# Binder edits against a WXG100 family type VII secretion target

The target is a WXG100 family type VII secretion target from Jiangellaceae.

Target sequence: MPIPFVQECNESMSIVSGAATDIEEAIQAVRNLVGAETWTGPKATAWETDFDGFATDATNSLGTPLDEAMQTARSNAARWQAESANPGPN

Starting binder sequence: NDDDVHAKSPAARRRRKRFIERELKRIERALDIRLDALRELANFFAREGGKYEAVARIIRREIERIRKAVNALLANIREAIGLND

This is the structural model for those sequences.
């Protein structure tokens, strides 16, 4: 049986991951629409360049930096739990 | 035979606009869900106190980073709606 603290973290991270998938799917849906039948020309090309950059930045914000923060949170939680089980002489 | 790559009729332009607006709202809702879940996690760590407050601050910093990046994308998508008269 998982510890309630760990279970709550895992439940929250599952929601975070599902929401990230939804965002990525919506980004792809917009990209497909723009590429298929929406518009062309210099304004469309300029917008698509900006969109690619902003979509990349948004996708990156959903990934590695958050994963690193969450790994730090889990490592700190595990270390502090271990420290509580083995208090030092002071 | 290639279809028109630019919407020509008023009906086609309205359908495209509604589709983009729908996907924009999907991103907005998913962002809110993601940030709410992260805030709950940060609050959980902050409620534990002590060393866990540092973890909460890290998560809150990432919340703001995510908000800024996704909001910039949303503004770009809203601009596309305005360009598509």
């Amino acid at each position: 049986m998982p510890i309630p603290f760990v279970q709550e973290c895992n439940e929250s991270m599952s929601i975070v991951s599902g929401a990230a998938t939804d965002i990525e799917e919506a980004i792809q849906a917009v990209r497909n629409l723009v590429g298929a039948e929406t518009w062309t020309g210099p304004k469309a090309t300029a917008w698509e360049t900006d969109f690619d950059g902003f979509a990349t930045d948004a996708t990156n914000s959903l990934g590695t930096p958050l994963d690193e923060a969450m790994q730090t949170a889990r490592s700190n939680a595990a270390r502090w739990q271990a420290e509580s089980a083995n208090p030092g002489p002071n | 035979n290639d279809d028109d790559v630019h919407a020509k009729s008023p009906a086609a332009r309205r359908r495209r606009k509604r589709f983009i607006e729908r996907e924009l709202k999907r991103i907005e809702r998913a962002l809110d869900i993601r940030l709410d879940a992260l805030r709950e996690l940060a609050n959980f760590f902050a409620r534990e106190g002590g060393k866990y407050e540092a973890v909460a601050r890290i998560i809150r910093r990432e919340i703001e980073r995510i908000r800024k990046a996704v909001n910039a994308l949303l503004a770009n998508i809203r601009e596309a709606i305005g360009l598509n008269d």

All structures and changes in binding described here are computed predictions that no measurement has confirmed.

## Design 1

With the starting binder as the parent sequence, what does L31->M in its first helix do?

Result: Predicted binding is unchanged. Leucine only grazes target I23, as does the more flexible methionine, so this position probably contributes little. Binder R16 gains a hydrogen bond to target T38 without evident benefit. The parent sequence stays.

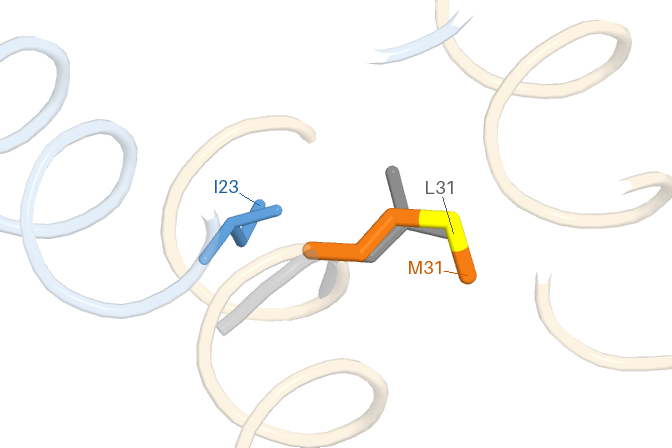
Binder edit L31->M beside target I23, with the old side chain gray, the new one orange and target residues blue. Only one of the repeated predictions is pictured each time, with dashes for its possible hydrogen bonds; only those that persist from model to model count as bonds in the text.

## Design 2

How does the binder respond to L41->I + N76->G, one edit in each helix?

Result: The predicted effect is negative, and neither edit is kept. In the parent sequence, L41 rests against target C9, S12 and M70, while N76 hydrogen-bonds to target W47 and packs among W47, F51 and F54.

The edited binder cannot be placed reliably, so its contacts are unknown. Isoleucine branches near the backbone and may fit less well, while glycine removes a side chain and tends to loosen helices. Either could be responsible.

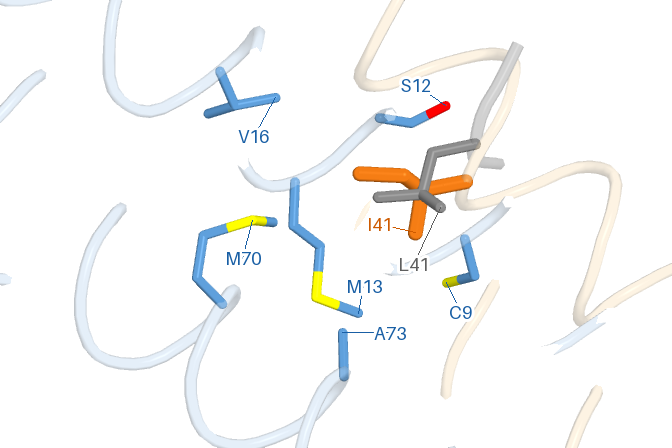
Binder edit L41->I with target C9, S12, M13, V16, M70 and A73.

## Design 3

What follows from R16->P + F44->L, both in the first helix?

Result: Predicted binding holds level, so the parent sequence stands. Binder R16 lies against target L33, T38 and W39 and hydrogen-bonds to the T38 backbone, whereas proline keeps only the packing against T38. Leucine at 44 meets target F5 and E8 as phenylalanine does, suggesting that a ring is not essential there. Binder E48 replaces K51 against target W80.

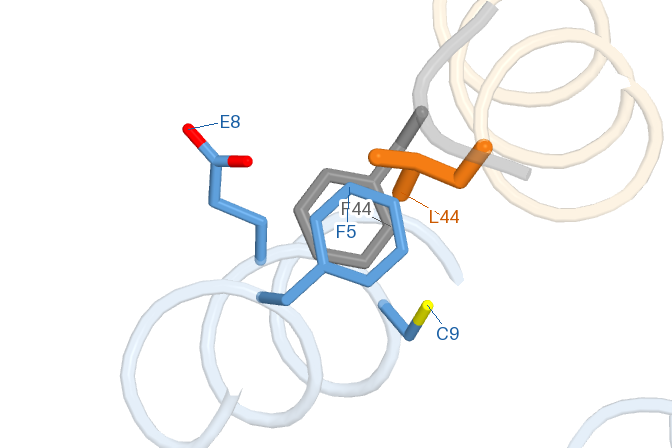
Binder edit F44->L near target F5, E8 and C9.

## Design 4

What happens with F19->L + N84->L, in the first helix and at the end of the second?

Result: Predicted binding is greatly improved, and this design becomes the parent sequence. Binder position 19 contacts target L33 either way. At 84, asparagine hardly reaches target W39, but leucine settles against both T38 and W39. Binder D4 also gains contacts with target W39 and G41, while binder A80 loses its own with W39.

Covering the tryptophan with a nonpolar side chain is a plausible explanation, although neither edit is tested alone.

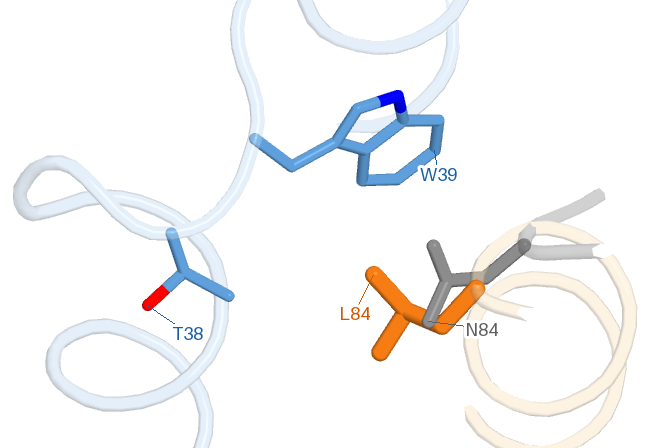
Binder edit N84->L beside target T38 and W39.

## Design 5

How does R16->L, in the first helix, compare with this parent sequence?

Result: The edit is expected to help and is carried forward. In this parent sequence, arginine packs only against target L33, whereas leucine reaches L33, T38 and W39. In the binder's opening loop, D4 leaves target W39 and T40 for a salt bridge with K43, and binder V5 meets target W39 and A44.

Leucine probably suits this largely nonpolar patch. Losing the charge may not be enough, since the earlier design with proline here shows no gain.

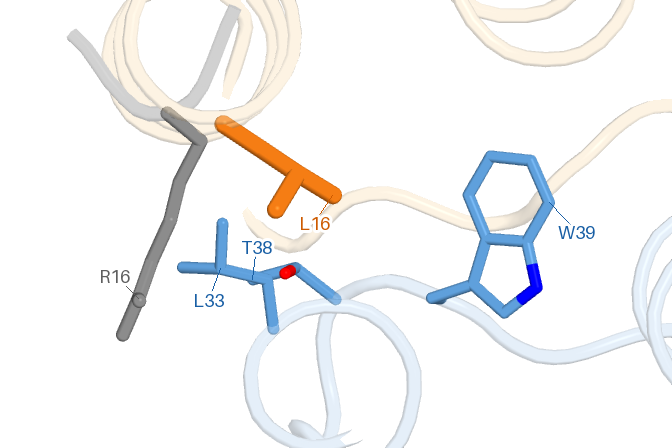
Binder edit R16->L with target L33, T38 and W39.

## Design 6

What does the charge reversal K8->E do in the binder's opening loop?

Result: The predicted effect is neutral, and K8 stays. Lysine forms a salt bridge with target E37, while glutamate puts a like charge near E37 and leans on target T38. Binder I58 also loses contact with target A69. The salt bridge seems to matter little, perhaps because water screens these charges.

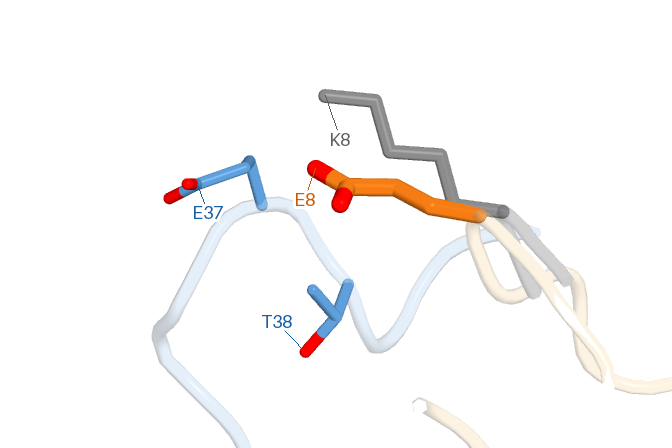
Binder edit K8->E near target E37 and T38.

## Design 7

What comes of K51->H, in the loop between the binder's helices?

Result: Predicted binding is about the same, and the edit is dropped. Lysine lies against target W80 and pairs with E83, but histidine merely brushes target N76. Binder Y52 loses its contact with W80 too. These losses do not account for the level outcome.

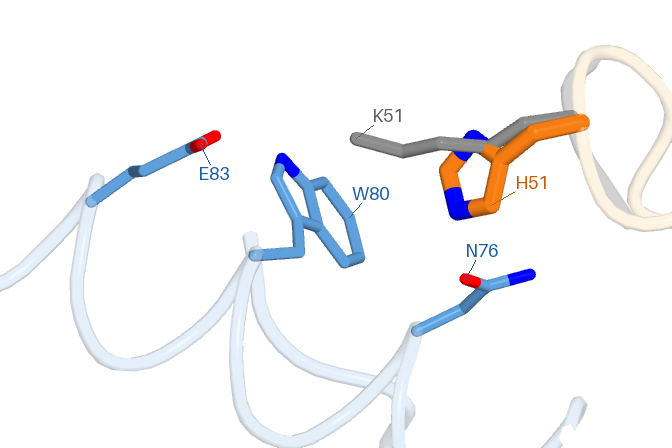
Binder edit K51->H with target N76, W80 and E83.

## Design 8

How does E48->G + R65->S, in the first and second helices respectively, affect the binder?

Result: The predicted effect is positive, and both edits enter the parent sequence. Direct contacts explain little. Binder E48 has no lasting partner, and glycine only skims target W80. Binder R65 grazes target S61 and P65, and serine just S61.

Elsewhere, binder F45 gains packing against target N76 and W80, and binder R34 against target A20, while binder I33, R34 and K51 each give up a contact. The benefit may come from neighbors settling differently, and cannot be assigned to either edit.

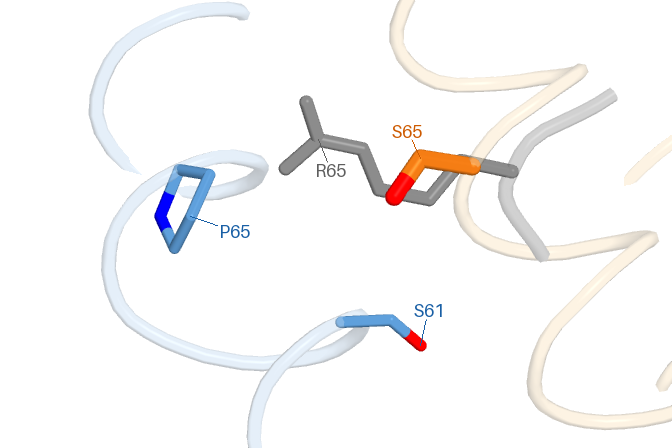
Binder edit R65->S beside target S61 and P65.

## Design 9

What is the effect of A30->T in the middle of the first helix?

Result: Predicted binding is unchanged, so alanine remains. It sits against target A19 and I23, and threonine keeps those contacts while adding D22. There appears to be room for a slightly larger, polar side chain, but no reward for it.

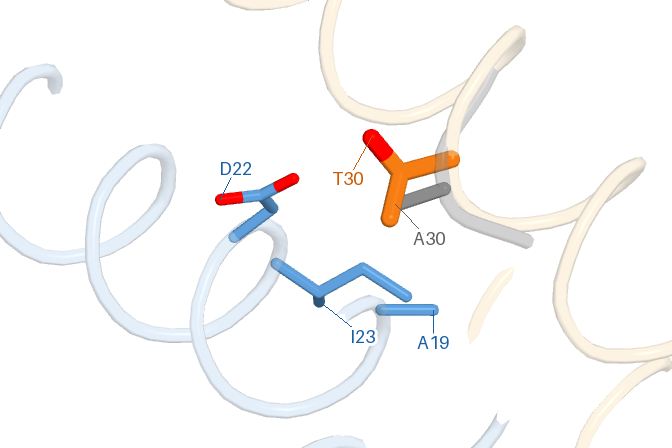
Binder edit A30->T with target A19, D22 and I23.

## Design 10

And what about A30->G at the same position?

Result: The predicted effect is again neutral, and the parent sequence stands. Glycine retains only faint contact with target A19 and I23. Binder R26 loses its salt bridge to target D22, and binder A69 parts from target D57. With glycine, alanine and threonine faring alike, position 30 seems tolerant of small residues.

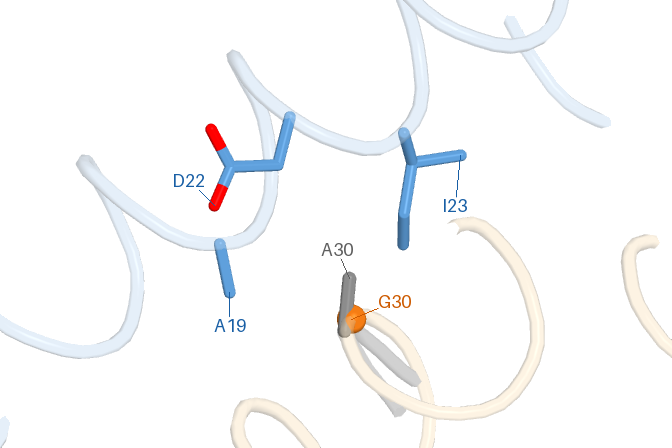
Binder edit A30->G with target A19, D22 and I23.

## Design 11

What does H6->Q + E23->Y, in the opening loop and first helix, do?

Result: Predicted binding stays level, and neither edit is retained. Binder H6 only skims target E37 through T40, while glutamine makes a backbone-to-backbone hydrogen bond with T40. Tyrosine at 23 covers target A26, A29 and V30 just as glutamate does, so its ring finds no new partner. Losses elsewhere, including binder I20 against target L33, may offset any gain.

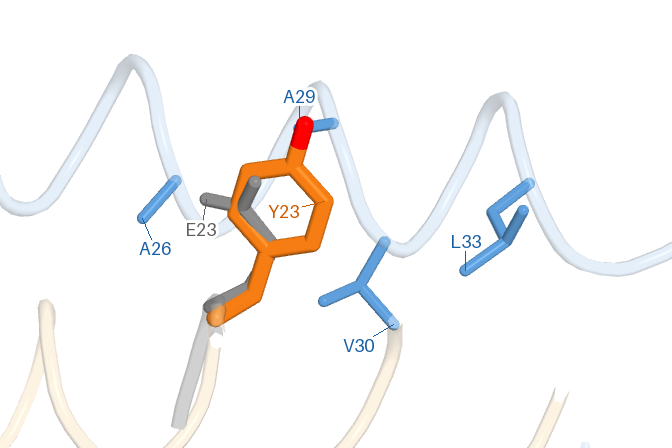
Binder edit E23->Y near target A26, A29, V30 and L33.

## Design 12

How does D4->S + R26->K, also in the opening loop and first helix, fare?

Result: The pair is expected neither to help nor to hurt, and is set aside. Binder D4 touches target P42 and K43, and serine keeps only K43. Lysine at 26 gives up arginine's salt bridges to target D22 and E25 and scarcely reaches A26, while binder Y52 gains a hydrogen bond to the target W80 backbone. These salt bridges also look dispensable, although compensation is possible.

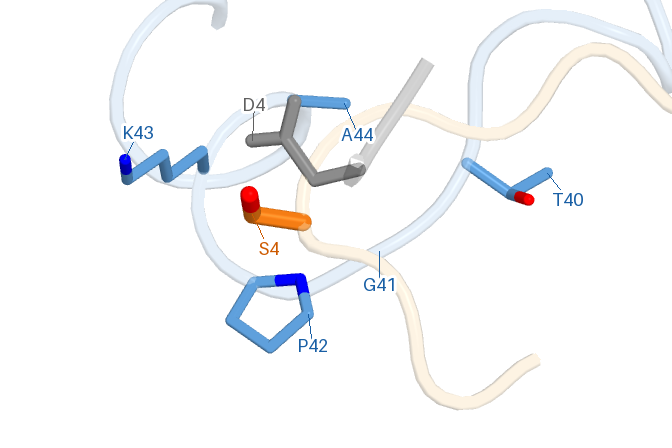
Binder edit D4->S with target T40 through A44.

## Design 13

What happens with E79->F, late in the second helix?

Result: Predicted binding is unchanged, and E79 stays. Glutamate rests against target W47, whereas phenylalanine makes only glancing contact. An aromatic side chain near a tryptophan does not necessarily have the geometry to stack on it.

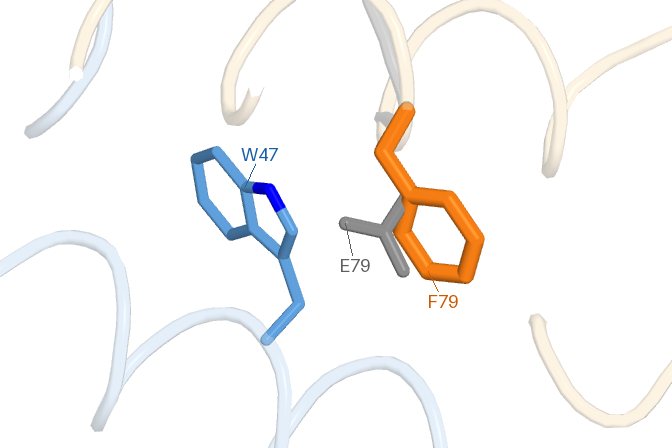
Binder edit E79->F beside target W47.

## Design 14

What does R34->L do in the first helix?

Result: Predicted binding is improved, and L34 joins the parent sequence. Arginine hydrogen-bonds to the target V16 backbone and lies against V16, A20 and L62. Leucine instead packs against target V16 and A19. Binder V5, I33 and L83 gain contacts with target K43, A19 and W47 respectively, while binder I20 loses target L33.

The target side chains around position 34 are nonpolar, so avoiding a partly buried charge probably outweighs the lost hydrogen bond.

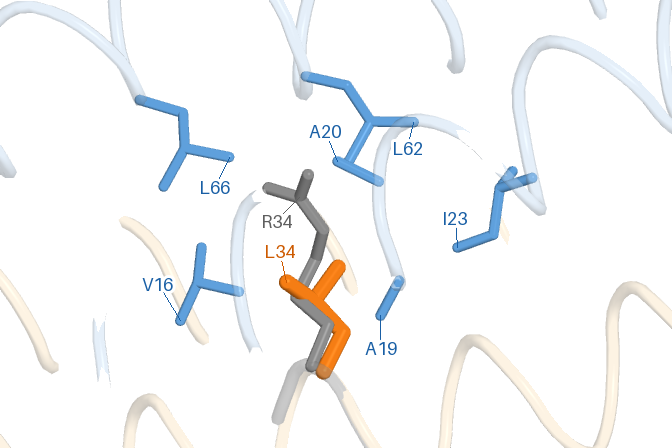
Binder edit R34->L among target V16, A19, A20, I23, L62 and L66.

## Design 15

What follows from H6->Q + I59->M, in the opening loop and second helix?

Result: The predicted effect is neutral, leaving the parent sequence as it is. Either residue at 6 makes the same backbone hydrogen bond to target T40. Methionine at 59 packs against target A69, M70 and A73, where isoleucine only brushes M70 and A73. However, binder L38 loses target M70 and binder V55 loses target A73, so methionine may simply take over surface already covered.

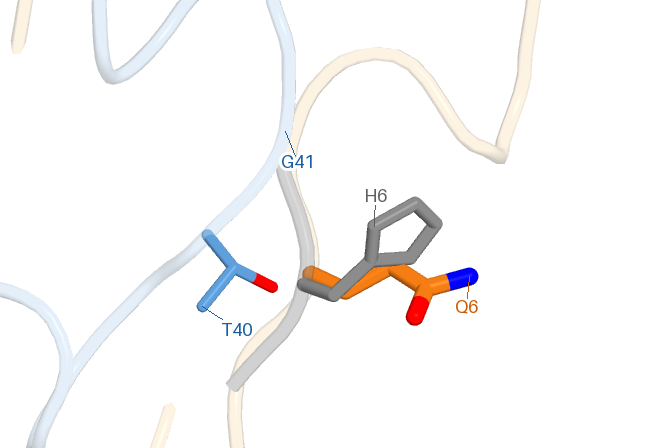
Binder edit H6->Q near target T40 and G41.

## Design 16

How does the binder respond to E62->W in the second helix?

Result: The edit is expected to hurt and is not kept. Tryptophan preserves glutamate's contact with target P65 and adds target A69. Yet binder L38 and L41 both lose target M70, and binder F45 loses target C9. The bulky ring may shift the helices enough to disturb more valuable packing.

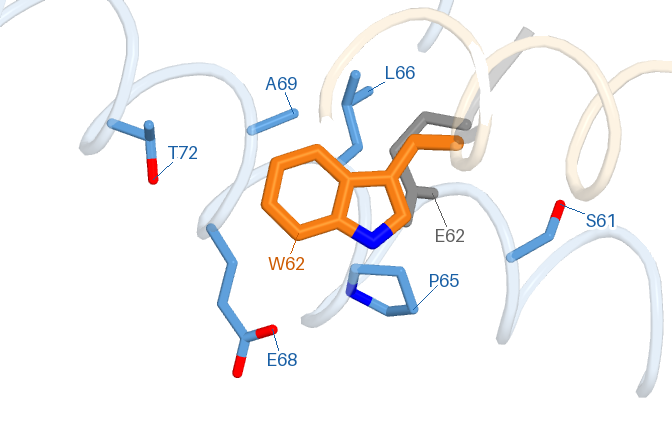
Binder edit E62->W with target S61, P65, L66, E68, A69 and T72.

## Design 17

What is the effect of I33->V in the first helix?

Result: Predicted binding is about the same, and I33 remains. Both side chains meet target A19, so isoleucine's extra carbon appears unnecessary for that contact.

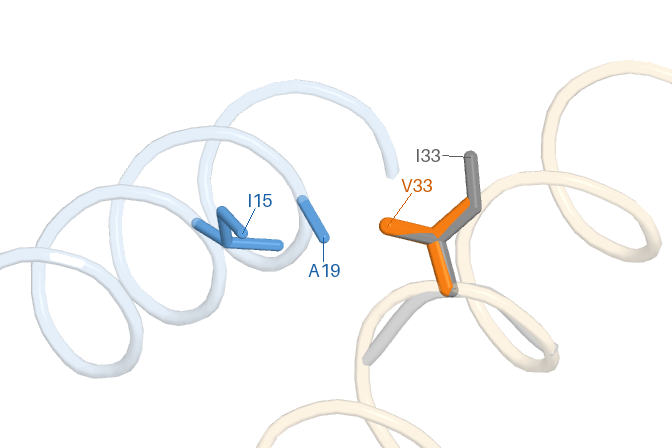
Binder edit I33->V beside target I15 and A19.

## What the predictions favor

Design 14 is the best overall, with predicted binding greatly improved over the start. It carries R16->L + F19->L + R34->L + E48->G + R65->S + N84->L.

Final binder sequence: NDDDVHAKSPAARRRLKRLIERELKRIERALDILLDALRELANFFARGGGKYEAVARIIRREIESIRKAVNALLANIREAIGLLD

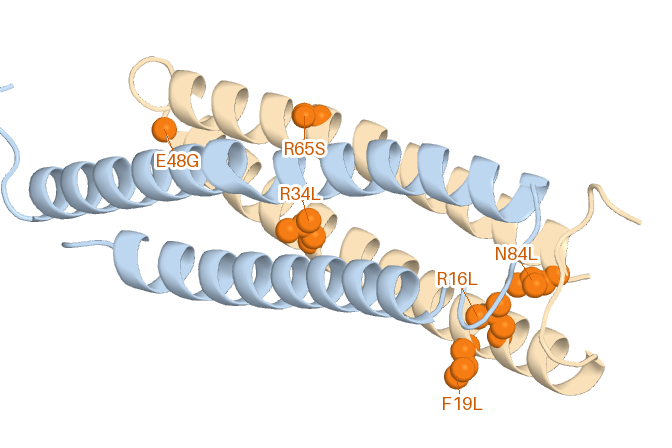
The final complex, with the target pale blue, the binder pale orange and side chains that differ from the start as orange spheres.

The predictions favor a long, mostly nonpolar binding face. Leucine suits binder position 16, against target L33, T38 and W39, and position 34, against target V16 and A19, each supported by a single edit. Binder L19 with L84, and G48 with S65, are supported only as pairs.

In the modelled interface, binder L38, L41, F44 and F45 supply hydrophobic bulk across target F5, C9, V16, M70 and W80. Binder L73, N76, A80 and L83 cover the aromatic patch of target W39, W47, F51 and F54, with N76 adding a backbone hydrogen bond. Many of these positions are untested, and the salt bridges probed at binder positions 8, 26 and 51 seem to count for little.

The predictions argue against arginine at binder positions 16 and 34, tryptophan at 62, and the combination L41->I + N76->G. They favor side chains that fit the target's nonpolar patches while leaving the surrounding packing largely intact.